The surface this nanobody covers on its target, an actinomycete protein of the SpoVG septation family, consists of a strand near the start of the chain, the loop leading into it and a neighbouring helix. The strand offers backbone groups for hydrogen bonding along with positively charged side chains, while the helix presents small alanines and serines.

Target sequence: MRPEITRVKITHIPDDTARGFLCEAAAYIGDFLVITDMRLIREPDATYSLRMPSQYNPSKGRRYEVYHPINRDFYAALRDSIVAAYESAKGARP

Starting nanobody: EVQLVESGGGLVQPGGSLRLSCAASDYIVSVGPMGWYRQAPGKGREFVAAIFINGITKYADSVKGRFTISRDNSKNTVYLQMNSLRAEDTAVYYCAADSLVKPDSDYWGQGTQVTVSS

Predicted complex (target, then binder):
Amino acid sequence: MRPEITRVKITHIPDDTARGFLCEAAAYIGDFLVITDMRLIREPDATYSLRMPSQYNPSKGRRYEVYHPINRDFYAALRDSIVAAYESAKGARP
Amino acid sequence: EVQLVESGGGLVQPGGSLRLSCAASDYIVSVGPMGWYRQAPGKGREFVAAIFINGITKYADSVKGRFTISRDNSKNTVYLQMNSLRAEDTAVYYCAADSLVKPDSDYWGQGTQVTVSS
């Protein structure tokens, strides 16, 4: 059973996407949750990855995701919805 | 550029039916929410119906059970089937599509007139 992604928003597109960071995005899950601050990345092999926001943990000296999908099909649906929205919003810009 | 073109409006008697179409260009109708709004003379624009990415629909209470929103991805078109029309449904009907960006905004069509009159 897949959670319902009802809309997505591209919240930021950087001036230079050549390094692989394509956009920041948010997604709405039904009418009860918005998840924010995700980053869409184009990897060197031309695939897409979706990165969740992270926080630095000084005790461990590394960053940890604030939240993450645990279901791989939901992660893929989230990524694919954001890719489609990014491509549409990018194409609509002057 | 994104364009939304409504069609299918007209004059119809009470109890009749019409189907409105919204053909989109430079916007894939399944990438974000799309919907219909209407504006009667002397009134503000009001929500009628929406369809979301996952296909879930929402309707204003005044049209539930009478109106059906749908989309056809192969024709890149969104429809509003309007049945059991009443005089109070008379309005200009507008198609809207989510801009997919912040700040929140929508693309709008030019509108199509629906007139329900005996």
């Amino acid at each position: 059973m897949r959670p319902e992604i009802t809309r997505v928003k591209i919240t930021h597109i950087p001036d230079d996407t050549a390094r692989g960071f394509l956009c920041e995005a948010a997604a709405y899950i039904g009418d009860f949750l918005v998840i924010t601050d995700m980053r869409l990345i184009r990897e060197p092999d031309a695939t897409y990855s979706l990165r969740m926001p992270s926080q630095y943990n000084p005790s461990k000296g590394r960053r940890y995701e604030v939240y993450h999908p645990i279901n791989r099909d939901f992660y893929a649906a989230l990524r694919d919805s954001i890719v489609a929205a990014y491509e549409s919003a990018k194409g609509a810009r002057p | 550029e994104v364009q939304l073109v409504e069609s299918g409006g007209g004059l119809v008697q009470p109890g009749g039916s019409l189907r409105l179409s919204c053909a989109a260009s430079d916007y894939i109708v399944s990438v974000g929410p799309m919907g219909w709004y209407r504006q009667a003379p002397g009134k503000g624009r009001e929500f009628v119906a929406a369809i979301f990415i996952n296909g879930i629909t929402k309707y204003a209470d005044s049209v539930k059970g009478r109106f059906t929103i749908s989309r056809d991805n192969s024709k890149n078109t969104v429809y509003l089937q309007m049945n059991s029309l009443r005089a109070e449904d008379t309005a200009v009907y507008y198609c809207a599509a989510d801009s997919l960006v912040k700040p929140d905004s929508d693309y709008w069509g030019q509108g199509t007139q629906v007139t329900v009159s005996s």

Residues are numbered sequentially along each chain, not by an antibody scheme. Every structure and outcome here reflects how a model sees the interface, and none comes from the lab.

At the start, the binder's Ile53 in CDR2 and Leu100 and Lys102 in CDR3 pair their backbones with the target's strand. Binder Asp98 forms salt bridges with target Arg7 and Lys9, and Val31 in CDR1 rests on the helix. Each step makes replacements in the parent, the best design so far, and is judged against it.

## Step 1: Positions 54, 56 and 104

What happens with N54G and I56S in CDR2, plus D104F in CDR3?

Prediction: Computed binding goes up. Asn54 lay against the target's Glu4, Ile5 and Thr6, whereas Gly54 hydrogen bonds through its backbone to Glu4 and Ile5. Ser56 also bonds to Glu4, which Ile56 only brushed. Small residues probably let the loop draw close. Phe104 gives up a salt bridge to target Lys9 and finds no lasting partner, and binder Val101 loses its bond to that lysine. Despite these losses, all three replacements enter the parent.

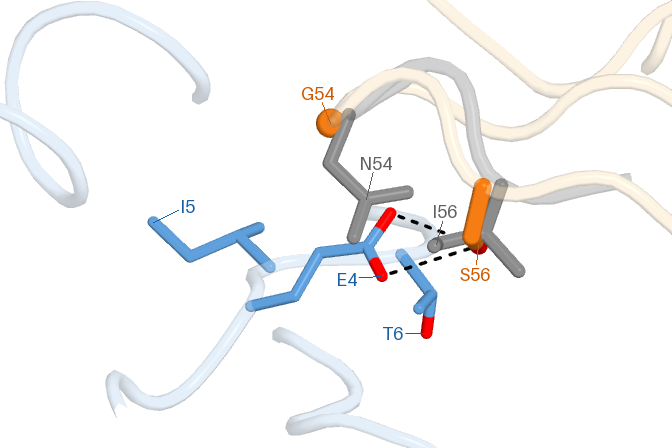
N54G and I56S beside target Glu4, Ile5 and Thr6, with old side chains gray, new ones orange and target residues blue. The close-ups each come from a single predicted structure, whose polar contacts are dashed; the text counts only contacts that most of the models share.

## Step 2: Positions 27 and 56

How do Y27F in CDR1 and S56M in CDR2 fare?

Prediction: The pair is expected to hurt. Residue 27 grazes the target's Ser88 either way. Met56 leans on target Thr6 but lacks serine's hydroxyl, and the bonds from binder positions 54 and 56 to the target's loop disappear. New contacts from binder Val31 and Ser99 apparently cannot compensate, so the parent stays.

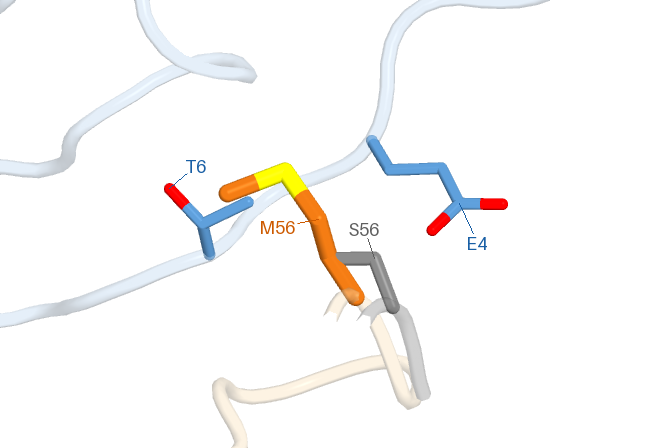
S56M with target Glu4 and Thr6.

## Step 3: Positions 52 and 100

What about F52L in CDR2 with L100E in CDR3?

Prediction: Computed binding goes down sharply, and the model cannot place the binder reliably. In the parent, Phe52 covers target Thr6, and Leu100 sits against target Ala85 while its backbone bonds to Ile10. A charged glutamate may suit that nonpolar spot poorly, though losing the aromatic ring could matter too. Neither is kept.

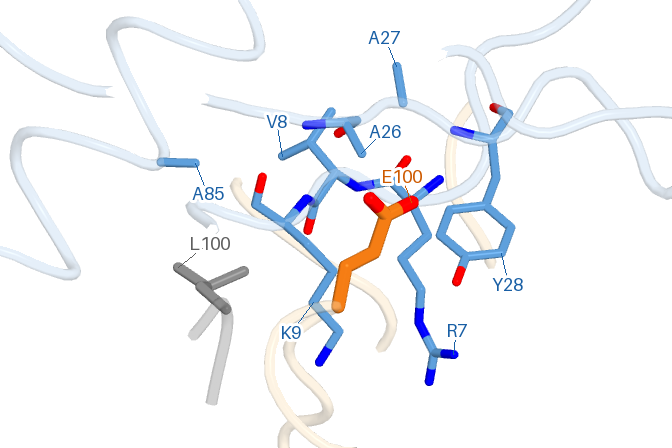
L100E laid onto the parent's pose, near target Arg7, Val8, Lys9 and Ala85.

## Step 4: Positions 27, 33 and 100

What follows from Y27W and P33S in CDR1, with L100Q in CDR3?

Prediction: These are expected to hurt badly, leaving no trustworthy pose, and are dropped. Glutamine is neutral but still polar, so the parent's greasy contact with target Ala85 may again be the casualty. The variant also removes the proline that meets target Arg7 and enlarges the ring near Ser88, so the cause is uncertain.

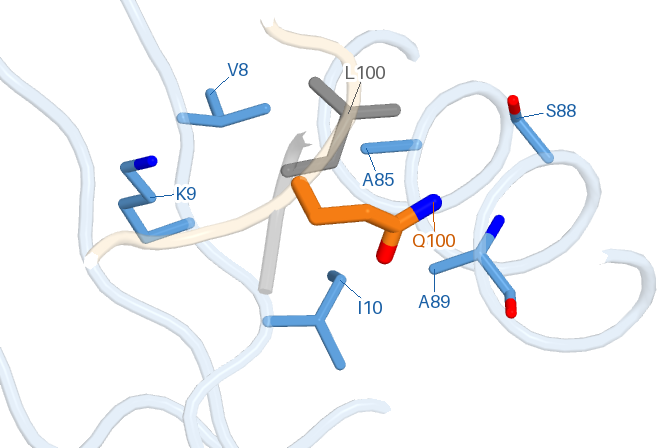
L100Q overlaid on the parent's pose, with target Ile10, Ala85, Ser88 and Ala89 nearby.

## Step 5: Positions 27 and 54

Where do Y27T in CDR1 and G54I in CDR2 take the design?

Prediction: Computed binding goes far down, with no convincing arrangement of the complex. Tyr27 has little contact to lose, but Gly54 holds its backbone against the target's Glu4 and Ile5. Branched isoleucine restricts backbone shape and could prevent that approach. The parent stands.

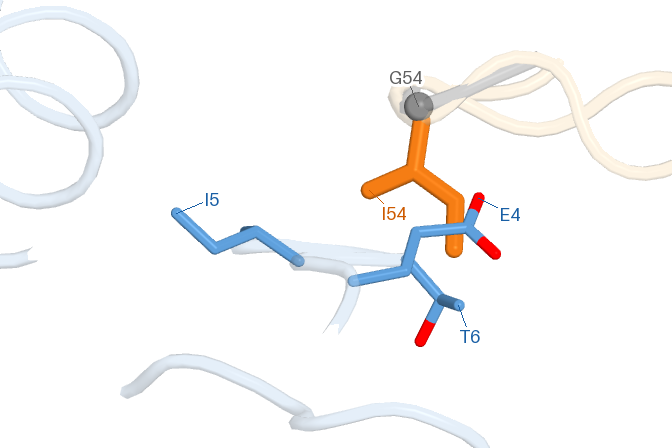
G54I set onto the parent's pose beside target Glu4, Ile5 and Thr6.

## Step 6: Positions 27 and 56

What do Y27H in CDR1 and S56R in CDR2 do?

Prediction: They are expected to hurt a great deal, and the binder's position becomes uncertain. Arginine might look like a natural partner for the target's Glu4, but its long side chain probably cannot reproduce serine's close hydrogen bonding. Histidine's role at the fringe, near target Ser88, is unclear. Both are discarded.

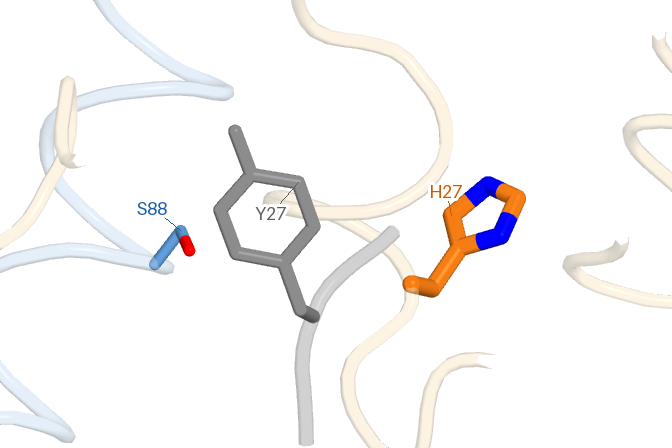
Y27H superimposed on the parent's pose, next to target Ser88.

## Step 7: Positions 27, 53 and 104

How does the design respond to Y27F, I53L and F104L, one in each CDR?

Prediction: Computed binding goes down steeply, without a dependable pose. Of the three original residues, Ile53 is the most engaged, bonding to the backbone of target Thr6 and nestling against Thr6, Arg7 and Val8. Leucine is equally greasy but branches differently, so shape may matter here. The parent is unchanged.

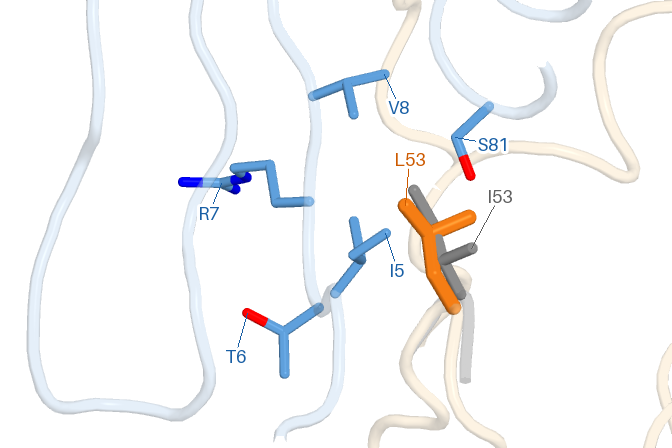
I53L placed on the parent's pose among target Ile5 to Val8 and Ser81.

## Step 8: Positions 27, 55 and 107

What comes of Y27T in CDR1, G55A in CDR2 and Y107S in CDR3?

Prediction: The set is expected to hurt severely, and no reliable complex emerges. The parent's tyrosines only skim the target's Ser88 and Ala92, while Gly55 bonds through its backbone to Glu4. Even a methyl group might disturb that turn, although the tyrosines could also support the binder's own loops. Nothing carries forward.

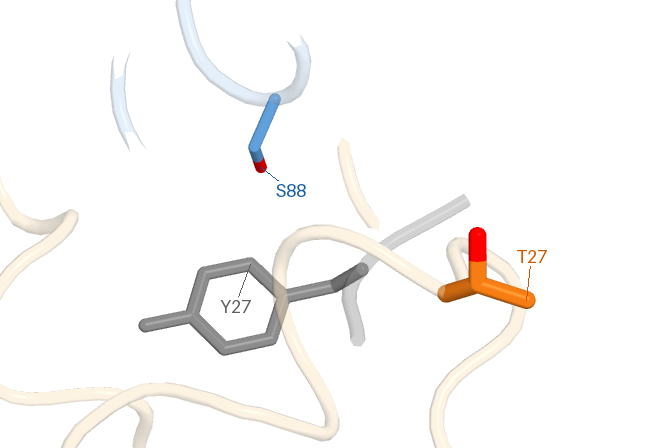
Y27T laid onto the parent's pose near target Ser88.

## Step 9: Positions 33, 102 and 103

What is the effect of P33A in CDR1, with K102I and P103D in CDR3?

Prediction: This combination is expected to help. Ile102 keeps the backbone bond to target Ile10 and the contact with Thr11, and adds packing against Lys9. Isoleucine favors strand geometry and removes a positive charge beside that lysine, either of which could contribute. Binder Ser99 now hydrogen bonds to Lys9 as well. Ala33 touches target Arg7 more lightly than proline did, and position 103 has no persistent contact before or after. The three together make the new parent.

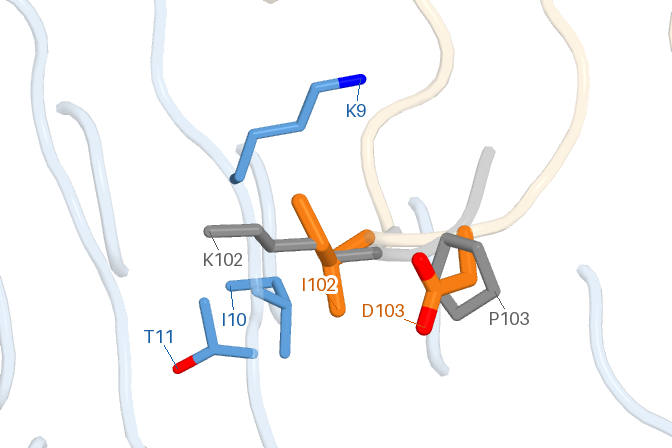
K102I and P103D alongside target Lys9, Ile10 and Thr11.

## Step 10: Positions 52, 55 and 99

How do F52L and G55M in CDR2 work out alongside S99T in CDR3?

Prediction: Computed binding goes down heavily, and the model settles on no clear placement. Each replacement alters a working residue: Phe52 on target Thr6, Gly55 at Glu4 and Ser99 at Lys9. Threonine retains a hydroxyl, but it and methionine both add bulk where room may be scarce. The parent remains.

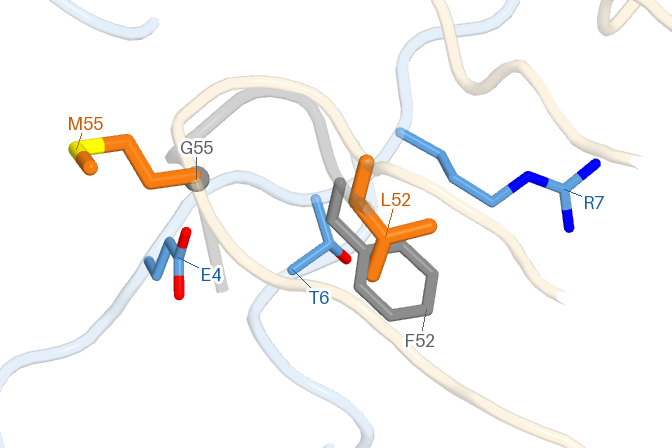
F52L and G55M with target Glu4, Thr6 and Arg7.

## Step 11: Positions 54, 55 and 56

What if CDR2 takes G54N, G55D and S56L together?

Prediction: Expect this to hurt considerably. Asn54 again lies against the target's Glu4, Ile5 and Thr6, Asp55 holds on to nothing, and Leu56 just reaches Thr6. This stretch loses all its hydrogen bonds to the target, and binder Ile53 shifts from target Val8 toward Ile5. Aspartate may also repel Glu4. The parent keeps its small residues.

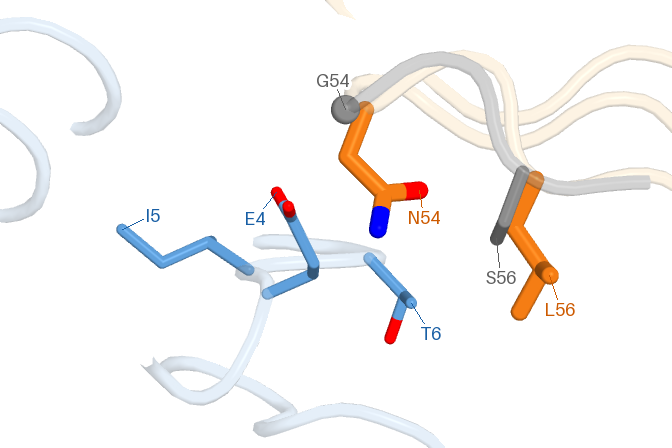
G54N and S56L next to target Glu4, Ile5 and Thr6.

## Step 12: Positions 52, 53 and 98

What results from F52Y and I53L in CDR2, with D98I in CDR3?

Prediction: Computed binding goes a long way down, and the pose is unresolved. Isoleucine cannot make Asp98's salt bridges to the target's Arg7 and Lys9, a plausible cause. The other replacements reshape the packing around target Thr6 and may share the blame. All are set aside.

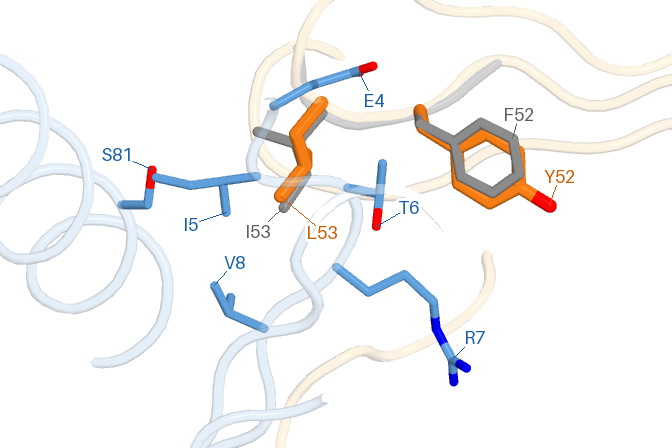
I53L and F52Y overlaid on the parent's pose, beside target Glu4 to Val8 and Ser81.

## Step 13: Positions 54, 56 and 99

How does the interface take G54Q and S56M in CDR2, plus S99Y in CDR3?

Prediction: They are expected to hurt greatly, with no credible docking. Gly54 and Ser56 bond to the target's Glu4, and Ser99 to its Lys9. Larger side chains could hold these partners too far apart, even when they can hydrogen bond themselves. The parent carries on.

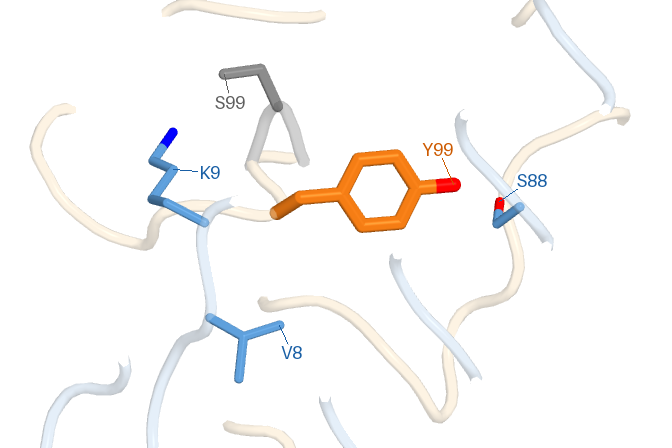
S99Y set onto the parent's pose near target Val8, Lys9 and Ser88.

## Step 14: Positions 56, 102 and 104

What changes with S56W in CDR2, and I102K and F104A in CDR3?

Prediction: Down goes computed binding. Trp56 reaches the target's Thr6, Gly30 and Asp31, and binder Lys58 gains a salt bridge to Asp31, but positions 54 to 56 stop bonding to Glu4. Lys102 loses the packing against target Lys9, and Ala104 loses the contact Phe104 makes with target Arg93 in this parent. The new contacts seem a poor trade, and the variant is dropped.

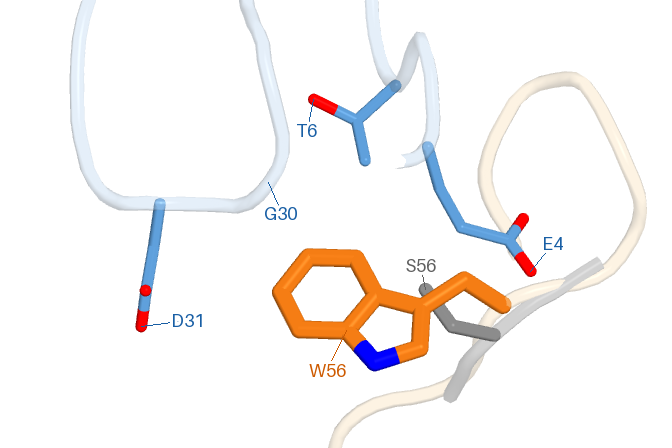
S56W among target Glu4, Thr6, Gly30 and Asp31.

## Step 15: Positions 99 and 106

What do S99K and D106T bring to CDR3?

Prediction: The pair is expected to hurt substantially. Lys99 keeps a backbone bond to the target's Lys9 but loses serine's side-chain bond. Thr106 loses aspartate's faint contact with the same lysine, and binder Ile102 slips off target Thr11. Both replacements make the loop less negative beside a positive residue, which may outweigh the contacts gained by binder Val31 and Asp103. Neither is retained.

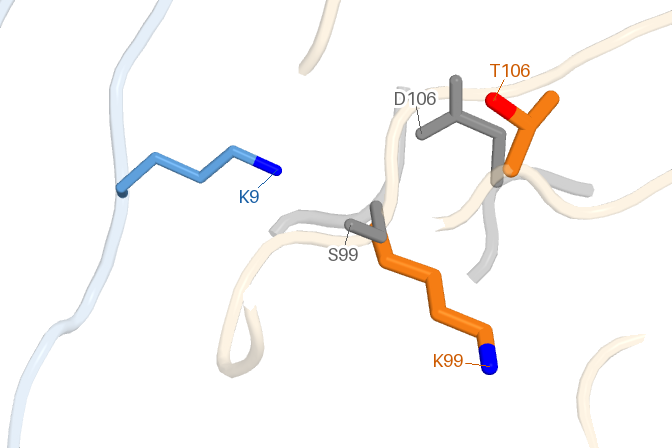
S99K and D106T around target Lys9.

## Step 16: Positions 55, 98 and 101

How does G55A in CDR2 combine with D98N and V101T in CDR3?

Prediction: Computed binding goes down drastically, and the binder has no well-defined position. Asparagine resembles Asp98 in shape but lacks the charge that pairs with target Arg7 and Lys9. Ala55 again alters the turn at target Glu4, while Thr101 adds polarity where valine brushed Lys9, Ile10 and Ala89. Their effects cannot be separated, and the parent stays.

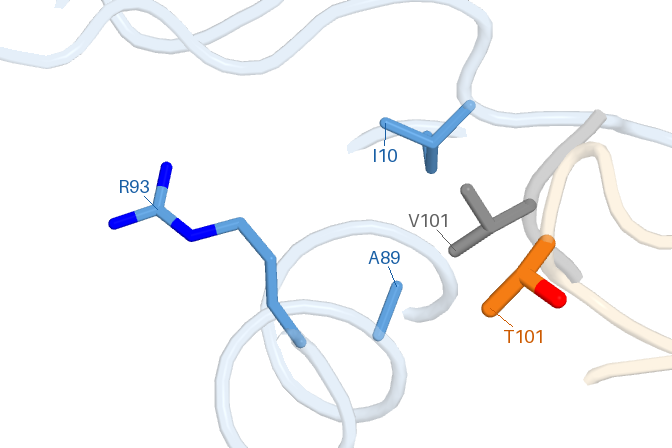
V101T with target Ile10, Ala89 and Arg93.

## Step 17: Positions 52, 53 and 56

What happens when CDR2 receives F52L, I53Q and S56H?

Prediction: These are expected to hurt markedly, and the model finds no pose it trusts. Glutamine puts a polar group where Ile53 meets the target's Val8, leucine removes the ring over Thr6, and histidine may crowd Glu4. None is adopted.

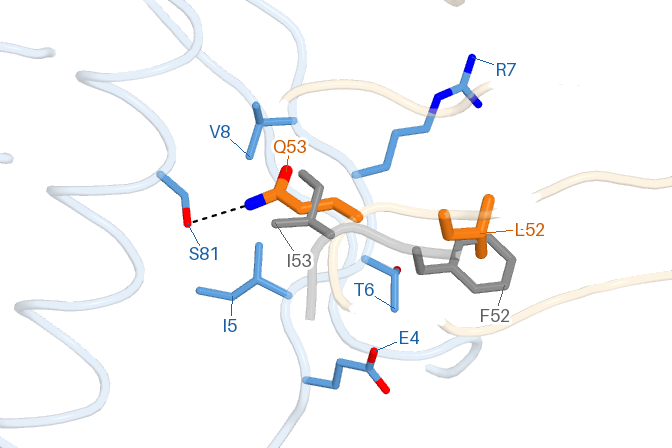
I53Q and F52L beside target Glu4 to Val8 and Ser81.

## Step 18: Positions 28 and 102

What is the outcome of I28P in CDR1 and I102V in CDR3?

Prediction: Computed binding goes up. Pro28 lightly meets the target's Ser88, where isoleucine had no stable contact, and binder Val31 extends its packing to Ala85. Proline may steady CDR1 against the helix. Val102 keeps the backbone bond to target Ile10 and the contact with Thr11 but gives up packing against Lys9, which therefore seems dispensable. Both replacements are kept.

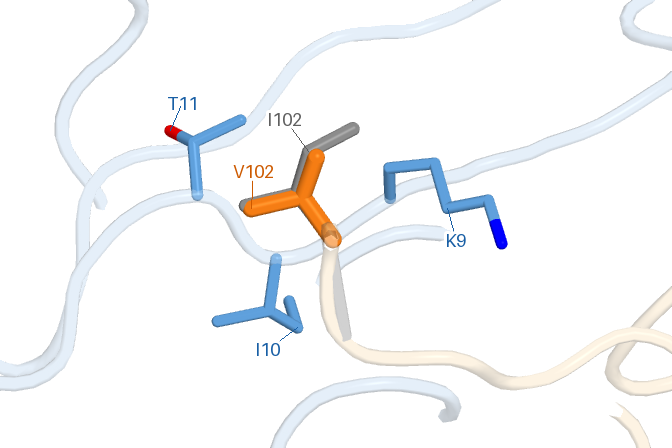
I102V alongside target Lys9, Ile10 and Thr11.

## What this target wants

The best design overall comes from step 18. It carries I28P, P33A, N54G, I56S, K102V, P103D and D104F, has a confidently modelled interface, and is predicted to bind far better than the start.

Final nanobody: EVQLVESGGGLVQPGGSLRLSCAASDYPVSVGAMGWYRQAPGKGREFVAAIFIGGSTKYADSVKGRFTISRDNSKNTVYLQMNSLRAEDTAVYYCAADSLVVDFSDYWGQGTQVTVSS

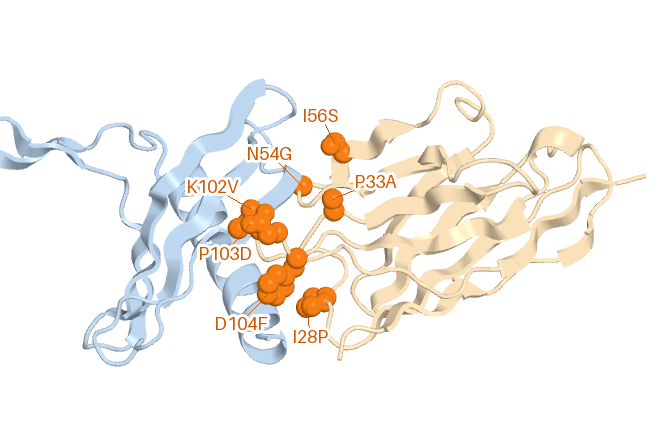
The final complex, with the target pale blue, the binder pale orange and side chains that differ from the start as orange spheres.

Every step changes several residues, so preferences at single positions are inferences. Along the target's strand, the predictions favor backbone pairing from binder positions 53, 100 and 102, backed by nonpolar side chains: Phe52 over Thr6, Ile53 against Thr6 to Val8, and a branched valine or isoleucine at 102 against Thr11. Binder Val31 and Leu100 suit the helix's alanines, and Phe104 rests on target Pro94.

For the polar contacts, they favor compact Gly54, Gly55 and Ser56 at the target's Glu4 and Ile5, negatively charged Asp98 facing Arg7 and Lys9, and a small hydroxyl at 99 for Lys9. They argue against bulk at binder positions 54 to 56, polar side chains at 53 or 100, removing the charge at 98, and adding positive charge near the target's Lys9.